# Shaping an antibody interface on Perkinsus adenine phosphoribosyltransferase

An arginine with an aspartate close by marks this site on Perkinsus adenine phosphoribosyltransferase, setting opposite charges together on a surface rich in leucines and aromatic rings. The binder is an antibody Fv. All structures and changes in binding described here are computed predictions, not measurements.

Target sequence: MNSLVSHPQLQRIARALPCVPFRGIDKFYDIQGLLSKPEIFQEAICLLEAKSRSLEPTAIVGIDARGFLLAAPIALRLGIPMVMARKAGKMPGCSHRSTYAKEYETGDSMEIQDGALNENDRVIIMDDLLATGGTMRAAASLVKEAGAKTVGYLCIVELDALKGRESLANLGGEVSCIVDQAVLDSLED

Starting design: VH: QVQLVQSGAEVKKPGSSVKVSCKASGGSFRNHVVHWVRQAPGQGLEWMGGILPISGSTDYNQRFKGRVTITADESTSTAYMELSSLRSEDTAVYYCARDLLPLTSLYTPAYWGQGTLVTVSS VL: DIVMTQTPLSLSVTPGQPASISCRSSQSLLNDDMVNNLHWYLQKPGQSPQLLIYFGEFRASGVPDRFSGSGSGTDFTLKISRVEAEDVGVYYCMQSLESPFTFGQGTKLEIK

Structure prediction before any mutation:
């Protein structure tokens, strides 16, 4: 446990995330910090790729928009399709959704292109942050509606206090994140 | 367990300044925002600002118009709030609170100090 | 500034009966990560505020399961399934979506 939070690679990846101004950045967990440091970004991608291979996926679903930035390079390296899970109603000139789920009692919804997945697919869902698990549950619902199986949920950062991992437990698939609250809490300058 | 212990009550004259300390123990200090919240007698809660100790970065409620300064000392795990140009309406209990989550843009004042009464009278 | 409006402002409850407190924000508290930036606090007489519910629905450590939070966006509810004598105090909702962070006016809960 303690040795994992001190692991040099986890420390490098966590330090690349913006952890500087209280209100001067839109988000502490902004993937831009990682994207700006190509060697560290490659380390994160390699970790996620290795974990992805172990689950034998046939497709990667990236969640709008920061999940796309992880899903695309990993799907490319694995040689499998990437599928976008997008916020519904944002596409110009398109009034139809192929598949979506309403996980919330709001107007917010998510969609995946019709025919992008089928009953033979083994899907990994990716995003940069696992908080409450709401967006990953929405994506998992769309995967299920398409007849496919979710085998994994992968992220850069997990906020353990928000119980996202627990909220996904009944849906099947393995949850794996690079950095958790213990790593963030142990960061040094 | 995380505990925050604040400095004692103060009586101040209008126009002066007060500096309240908040010492944290039992958990991480440098990676969590420390918030300051006040409560005037018989009134609700008012957020004043906060600091992330590892960076020294601060944010302030503009209602105080530059009268508040928040600092942190990592070596003593202590945050400070200084309020200047005191007025009688600044009479309140001043609380510090450490955030629940480390190094996030998701904020939740979670562990509260005991409060410090500051009385401003002529 | 985001305005937080609580109803009712005062509540008198017979022990063992349920209680419900509403909090409404002037704008949605749901962020891009689908997290509701809404929290509930109890301030017992003569004490500091204590966190009860964070991000709309999660109970803080040591908070009994008779407390629950629900809602999303602009409308949130704190429920106490069976009120106990120790639940007396003032309940506040708070938003942390944008600076300055703001509290509701408070709801005073009393035992009848």

Numbering is sequential along each chain. Antibody residues carry the label VH or VL, while unlabelled residues, such as that arginine, R66, belong to the target. Each variant is built on and compared with the reference, the best design so far.

## The VH loops and the target's C-terminal end

VH D59I, in CDR-H2, is predicted to boost binding and becomes the reference. The aspartate lies against F22 and R23 and forms a salt bridge with the latter, whereas isoleucine touches only F22. A nonpolar side chain may suit that ring better, but other contacts with F22 disappear, so the explanation is incomplete.

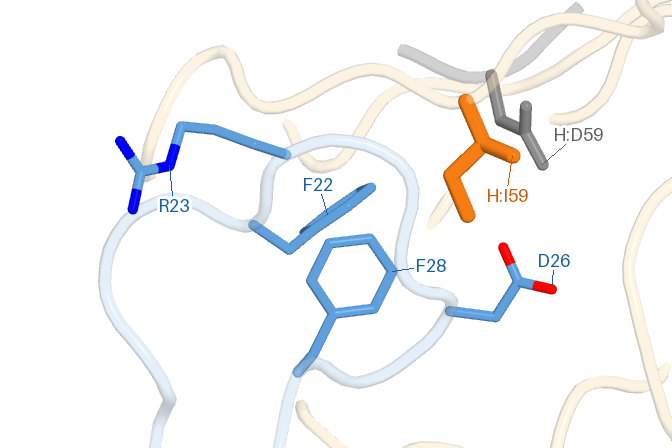
VH D59I near F22, R23, D26 and F28, with the old side chain gray, the new one orange and target residues blue. Throughout, dashed lines are the polar contacts of just the one model drawn; some don't hold up in repeat predictions, and the text doesn't count them.

VH N31R, in CDR-H1, is predicted to diminish binding. Asparagine hydrogen bonds to the backbone of L184 and D185. Arginine reaches L187 instead and pairs with D189, but also approaches the positive R15. Repulsion and the lost bonds may together outweigh the new salt bridge.

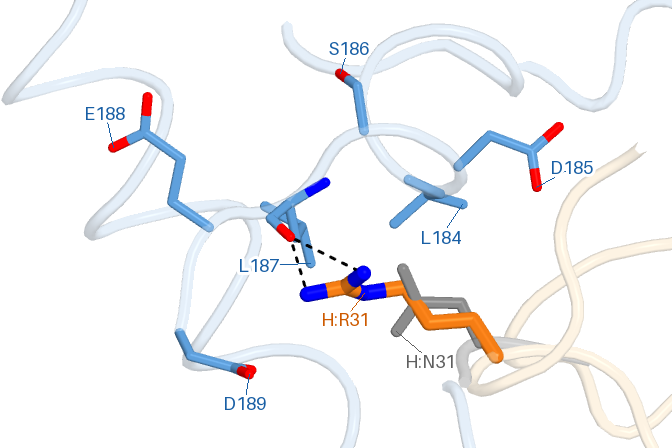
VH N31R beside the target stretch from L184 to D189.

Combining VH H32Y in CDR-H1 with VH P102S and VH L103R in CDR-H3 is predicted to be deleterious. The tyrosine keeps a hydrogen bond to D185, and serine trades proline's packing for hydrogen bonds to Q181 and D185. Arginine lies among F28, L184 and L187, plausibly a poor home for a charge, though no single replacement can be blamed.

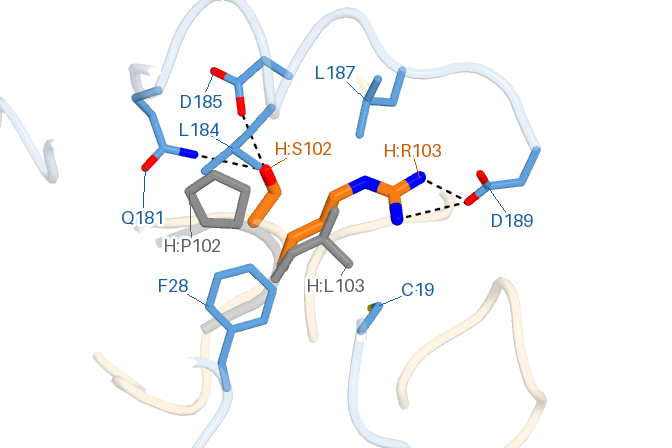
VH L103R and VH P102S with F28, Q181, L184, D185 and L187.

## CDR-L3 at the periphery

The predicted effect of VL E98T is neutral, and the reference stands. Neither side chain holds a steady contact with the target, which probably explains why removing the charge matters little.

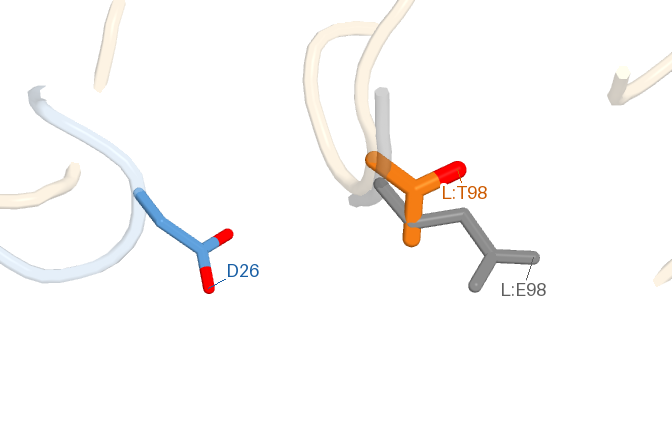
VL E98T with target residue D26.

## CDR-H3 and the loops around it

VH L103W is predicted to diminish binding. Leucine rests against P18 and L187, while tryptophan meets P18, F28 and L184. Meanwhile VH N31 loses its bond to L184 and VH I59 leaves F22, suggesting that the bulky ring fits at the expense of other contacts.

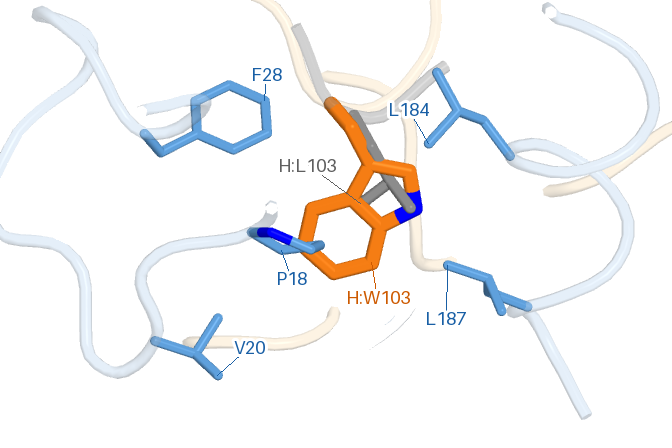
VH L103W among P18, V20, F28, L184 and L187.

Together, VH T58N, VH S105T and VL D33L are predicted to be deleterious. VH position 58 only grazes F22 either way. At VH 105, serine's contact with K27 and hydrogen bond to the F28 backbone give way to glancing contacts. In CDR-L1, leucine reaches L129 and removes a like charge near D128, but sacrifices the salt bridge to R66. Either polar loss could be responsible.

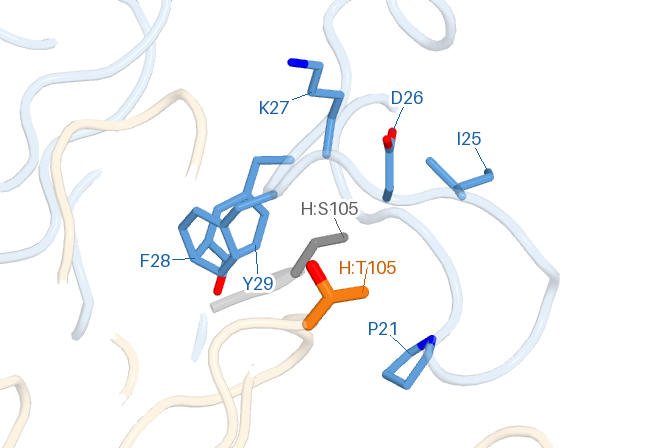
VH S105T beside P21 and the stretch from I25 to Y29.

On its own, VH H32Y is predicted to be neutral and is not kept. Both rings hydrogen bond to D185, and tyrosine's added packing there brings no evident advantage. This points to the CDR-H3 replacements as the likelier problem in the earlier combination containing it.

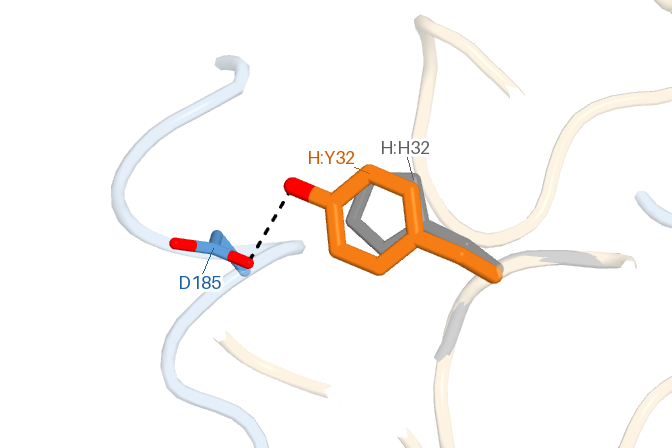
VH H32Y next to D185.

The variant with VH S28P, VH L103G and VL N31D is predicted to be beneficial, and all three enter the reference. In CDR-H1, proline settles against D185, which serine only brushed. Glycine gives up leucine's contacts with P18 and L187, and its backbone hydrogen bonds to Y29. VL position 31 has no lasting contact before or after.

The antibody also shifts on the target: VH N31 gains Y29 and L187, while VH S105 lets go of K27 and F28. Removing the leucine may make room for this arrangement, but its contribution is not isolated.

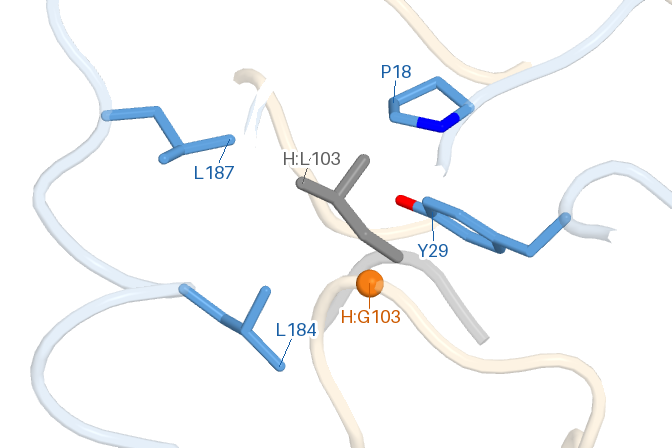
VH L103G with P18, Y29, L184 and L187.

Introducing VH R30N, VH N31E and VH P102W is predicted to diminish binding sharply. At VH 30, a hydrogen bond replaces the salt bridge to D189. Glutamate at VH 31 still touches L187 but loses asparagine's bonds to Y29 and L184. Tryptophan leaves proline's partners Q181 and D185 and reaches L17, Y29 and V179. The added hydrophobic contact apparently cannot repay the disrupted polar network.

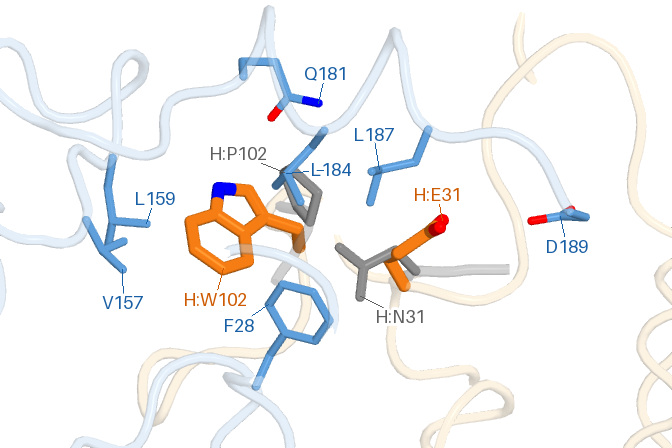
VH P102W and VH N31E with F28, Q181, L184, L187 and D189.

## CDR-H2, CDR-L2 and the target's leucines

For VH I54T, VH L106K and VL F55W together, the prediction is strongly deleterious. In the reference, VH I54 touches R15, P18 and L187, VH L106 meets L159, and VL F55 meets L162. The variant cannot be placed reliably on the target, so its contacts are unknown. Putting a charged lysine by L159 is one possible cause.

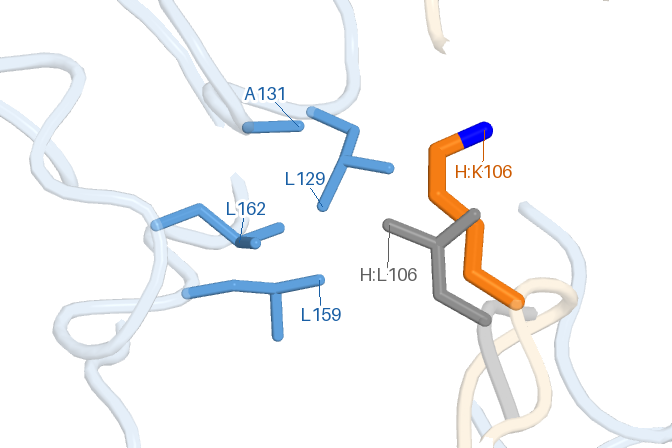
VH L106K with L129, A131, L159 and L162.

The combination of VH I59L, VL L30W and VL F58L is predicted to diminish binding. At VH 59, leucine keeps D26 and F28 but drops K27. Tryptophan in CDR-L1 exchanges T106 for Y104 and E105. In CDR-L2, phenylalanine spans T132, L162 and K163, whereas leucine reaches only L162. Reduced coverage may account for the result.

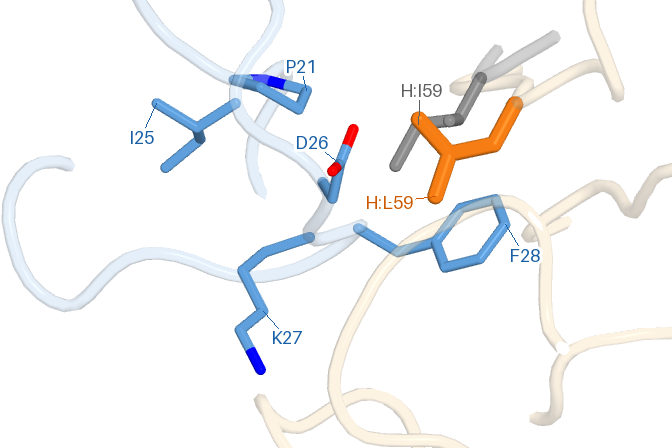
VH I59L near P21, D26, K27 and F28.

## From L184 across to R66

VH P102A is predicted to boost binding and joins the reference. Proline touches Q181, L184 and D185, and alanine retains only L184. Further along CDR-H3, however, VH S105 regains K27 and hydrogen bonds to the backbone of F28 and Y29. Releasing proline's ring constraint probably lets the loop settle, showing how a replacement can act through its neighbours.

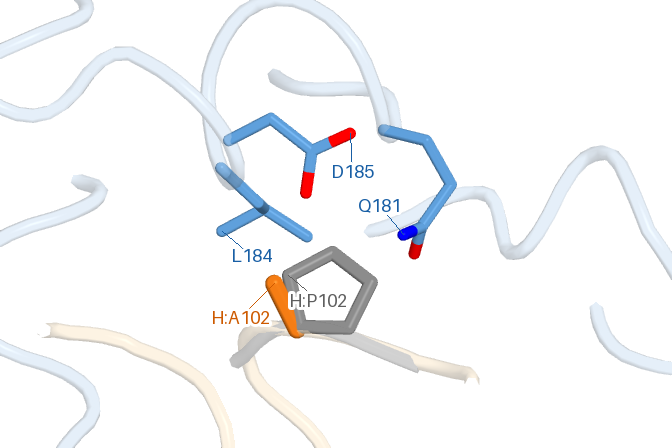
VH P102A beside Q181, L184 and D185.

VH G103I with VL D32Q and VL D33Y is predicted to be highly deleterious. Isoleucine contacts L17, P18 and L184 where glycine makes only faint contact, and both VH N31 and VH L52 lose interactions with Y29. In CDR-L1, glutamine leans on R66, and the backbone bond to K87 is lost. Tyrosine hydrogen bonds to R66 and D128 but cannot preserve the salt bridge. Crowding near Y29, the missing charge pair, or both may be at fault.

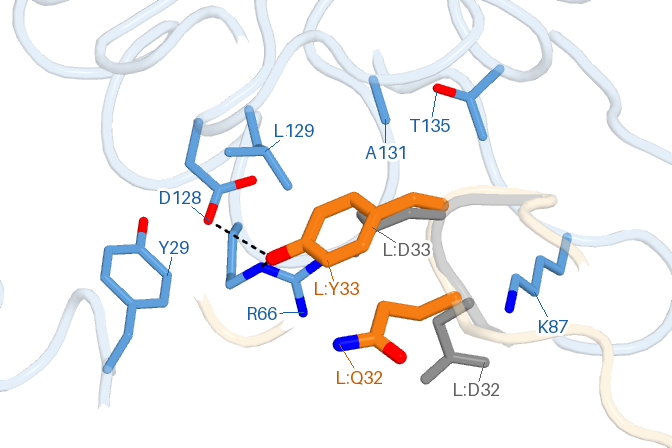
VL D33Y and VL D32Q with R66, K87, D128 and L129.

## The rim around F28 and Y29

A variant carrying VH L52F, VH S57I and VL L30V is predicted to diminish binding. In CDR-H2, phenylalanine keeps P18 and F28 but loses Y29, while isoleucine adds C19 and V20 to serine's contacts. Valine in CDR-L1 stays on T106. VH N31 also loses its bonds to Y29, so a looser hold on that tyrosine is a plausible cause.

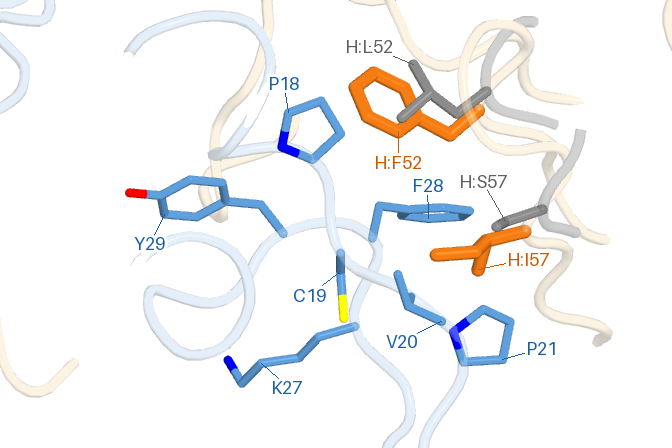
VH S57I and VH L52F with P18, C19, V20, P21, F28 and Y29.

VH N31Y is predicted to be neutral, leaving the reference unchanged. Asparagine's side-chain bonds to Y29 and L184 vanish, although the backbone bond to Y29 and the L187 contact survive. Tyrosine adds P18, and the CDR-H1 backbone forms new bonds to E188. Gains and losses seem to cancel.

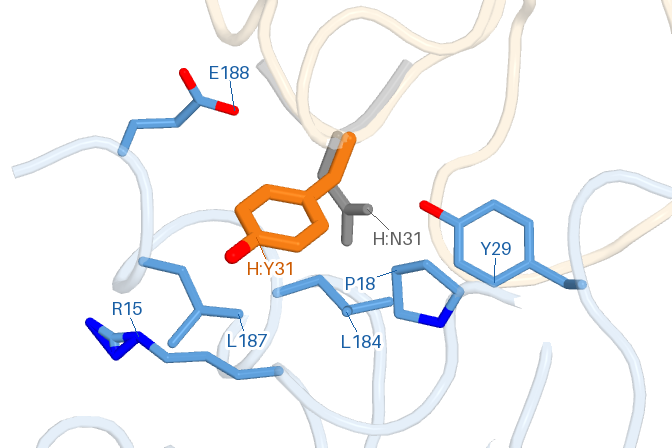
VH N31Y among P18, Y29, L184, L187 and E188.

## The whole interface

The best design carries VH S28P, VH D59I, VH P102A, VH L103G and VL N31D. It is predicted to bind far better than the start, with a confidently modelled interface.

Final design: VH: QVQLVQSGAEVKKPGSSVKVSCKASGGPFRNHVVHWVRQAPGQGLEWMGGILPISGSTIYNQRFKGRVTITADESTSTAYMELSSLRSEDTAVYYCARDLLAGTSLYTPAYWGQGTLVTVSS VL: DIVMTQTPLSLSVTPGQPASISCRSSQSLLDDDMVNNLHWYLQKPGQSPQLLIYFGEFRASGVPDRFSGSGSGTDFTLKISRVEAEDVGVYYCMQSLESPFTFGQGTKLEIK

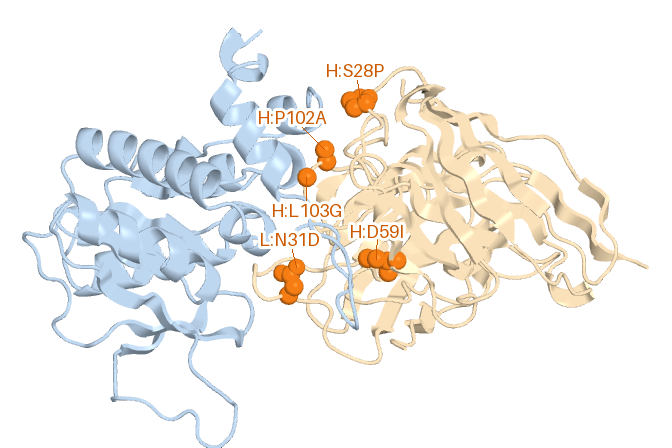
The final complex, with the target pale blue, the binder pale orange and side chains that differ from the start as orange spheres.

The predictions favor small residues in CDR-H3: alanine at VH 102 and, less directly established, glycine at VH 103, with serine at VH 105 bonding to the backbone of F28 and Y29. Nearby they favor aliphatic side chains, with isoleucine preferred to aspartate at VH 59 and leucine retained at VH 52. Hydrophobic VH L106, VL F55 and VL F58 cover L159 and L162. VH R30 and VL D33 supply opposite charges for D189 and R66, while VH 31 accepts uncharged asparagine or tyrosine.

The predictions argue against bulk at VH 102 or VH 103, charge at VH 31 or against the target's leucines, and loss of the R66 salt bridge or the bonds to Y29. Many of these cautions rest on combined replacements, so they are less certain for any single position.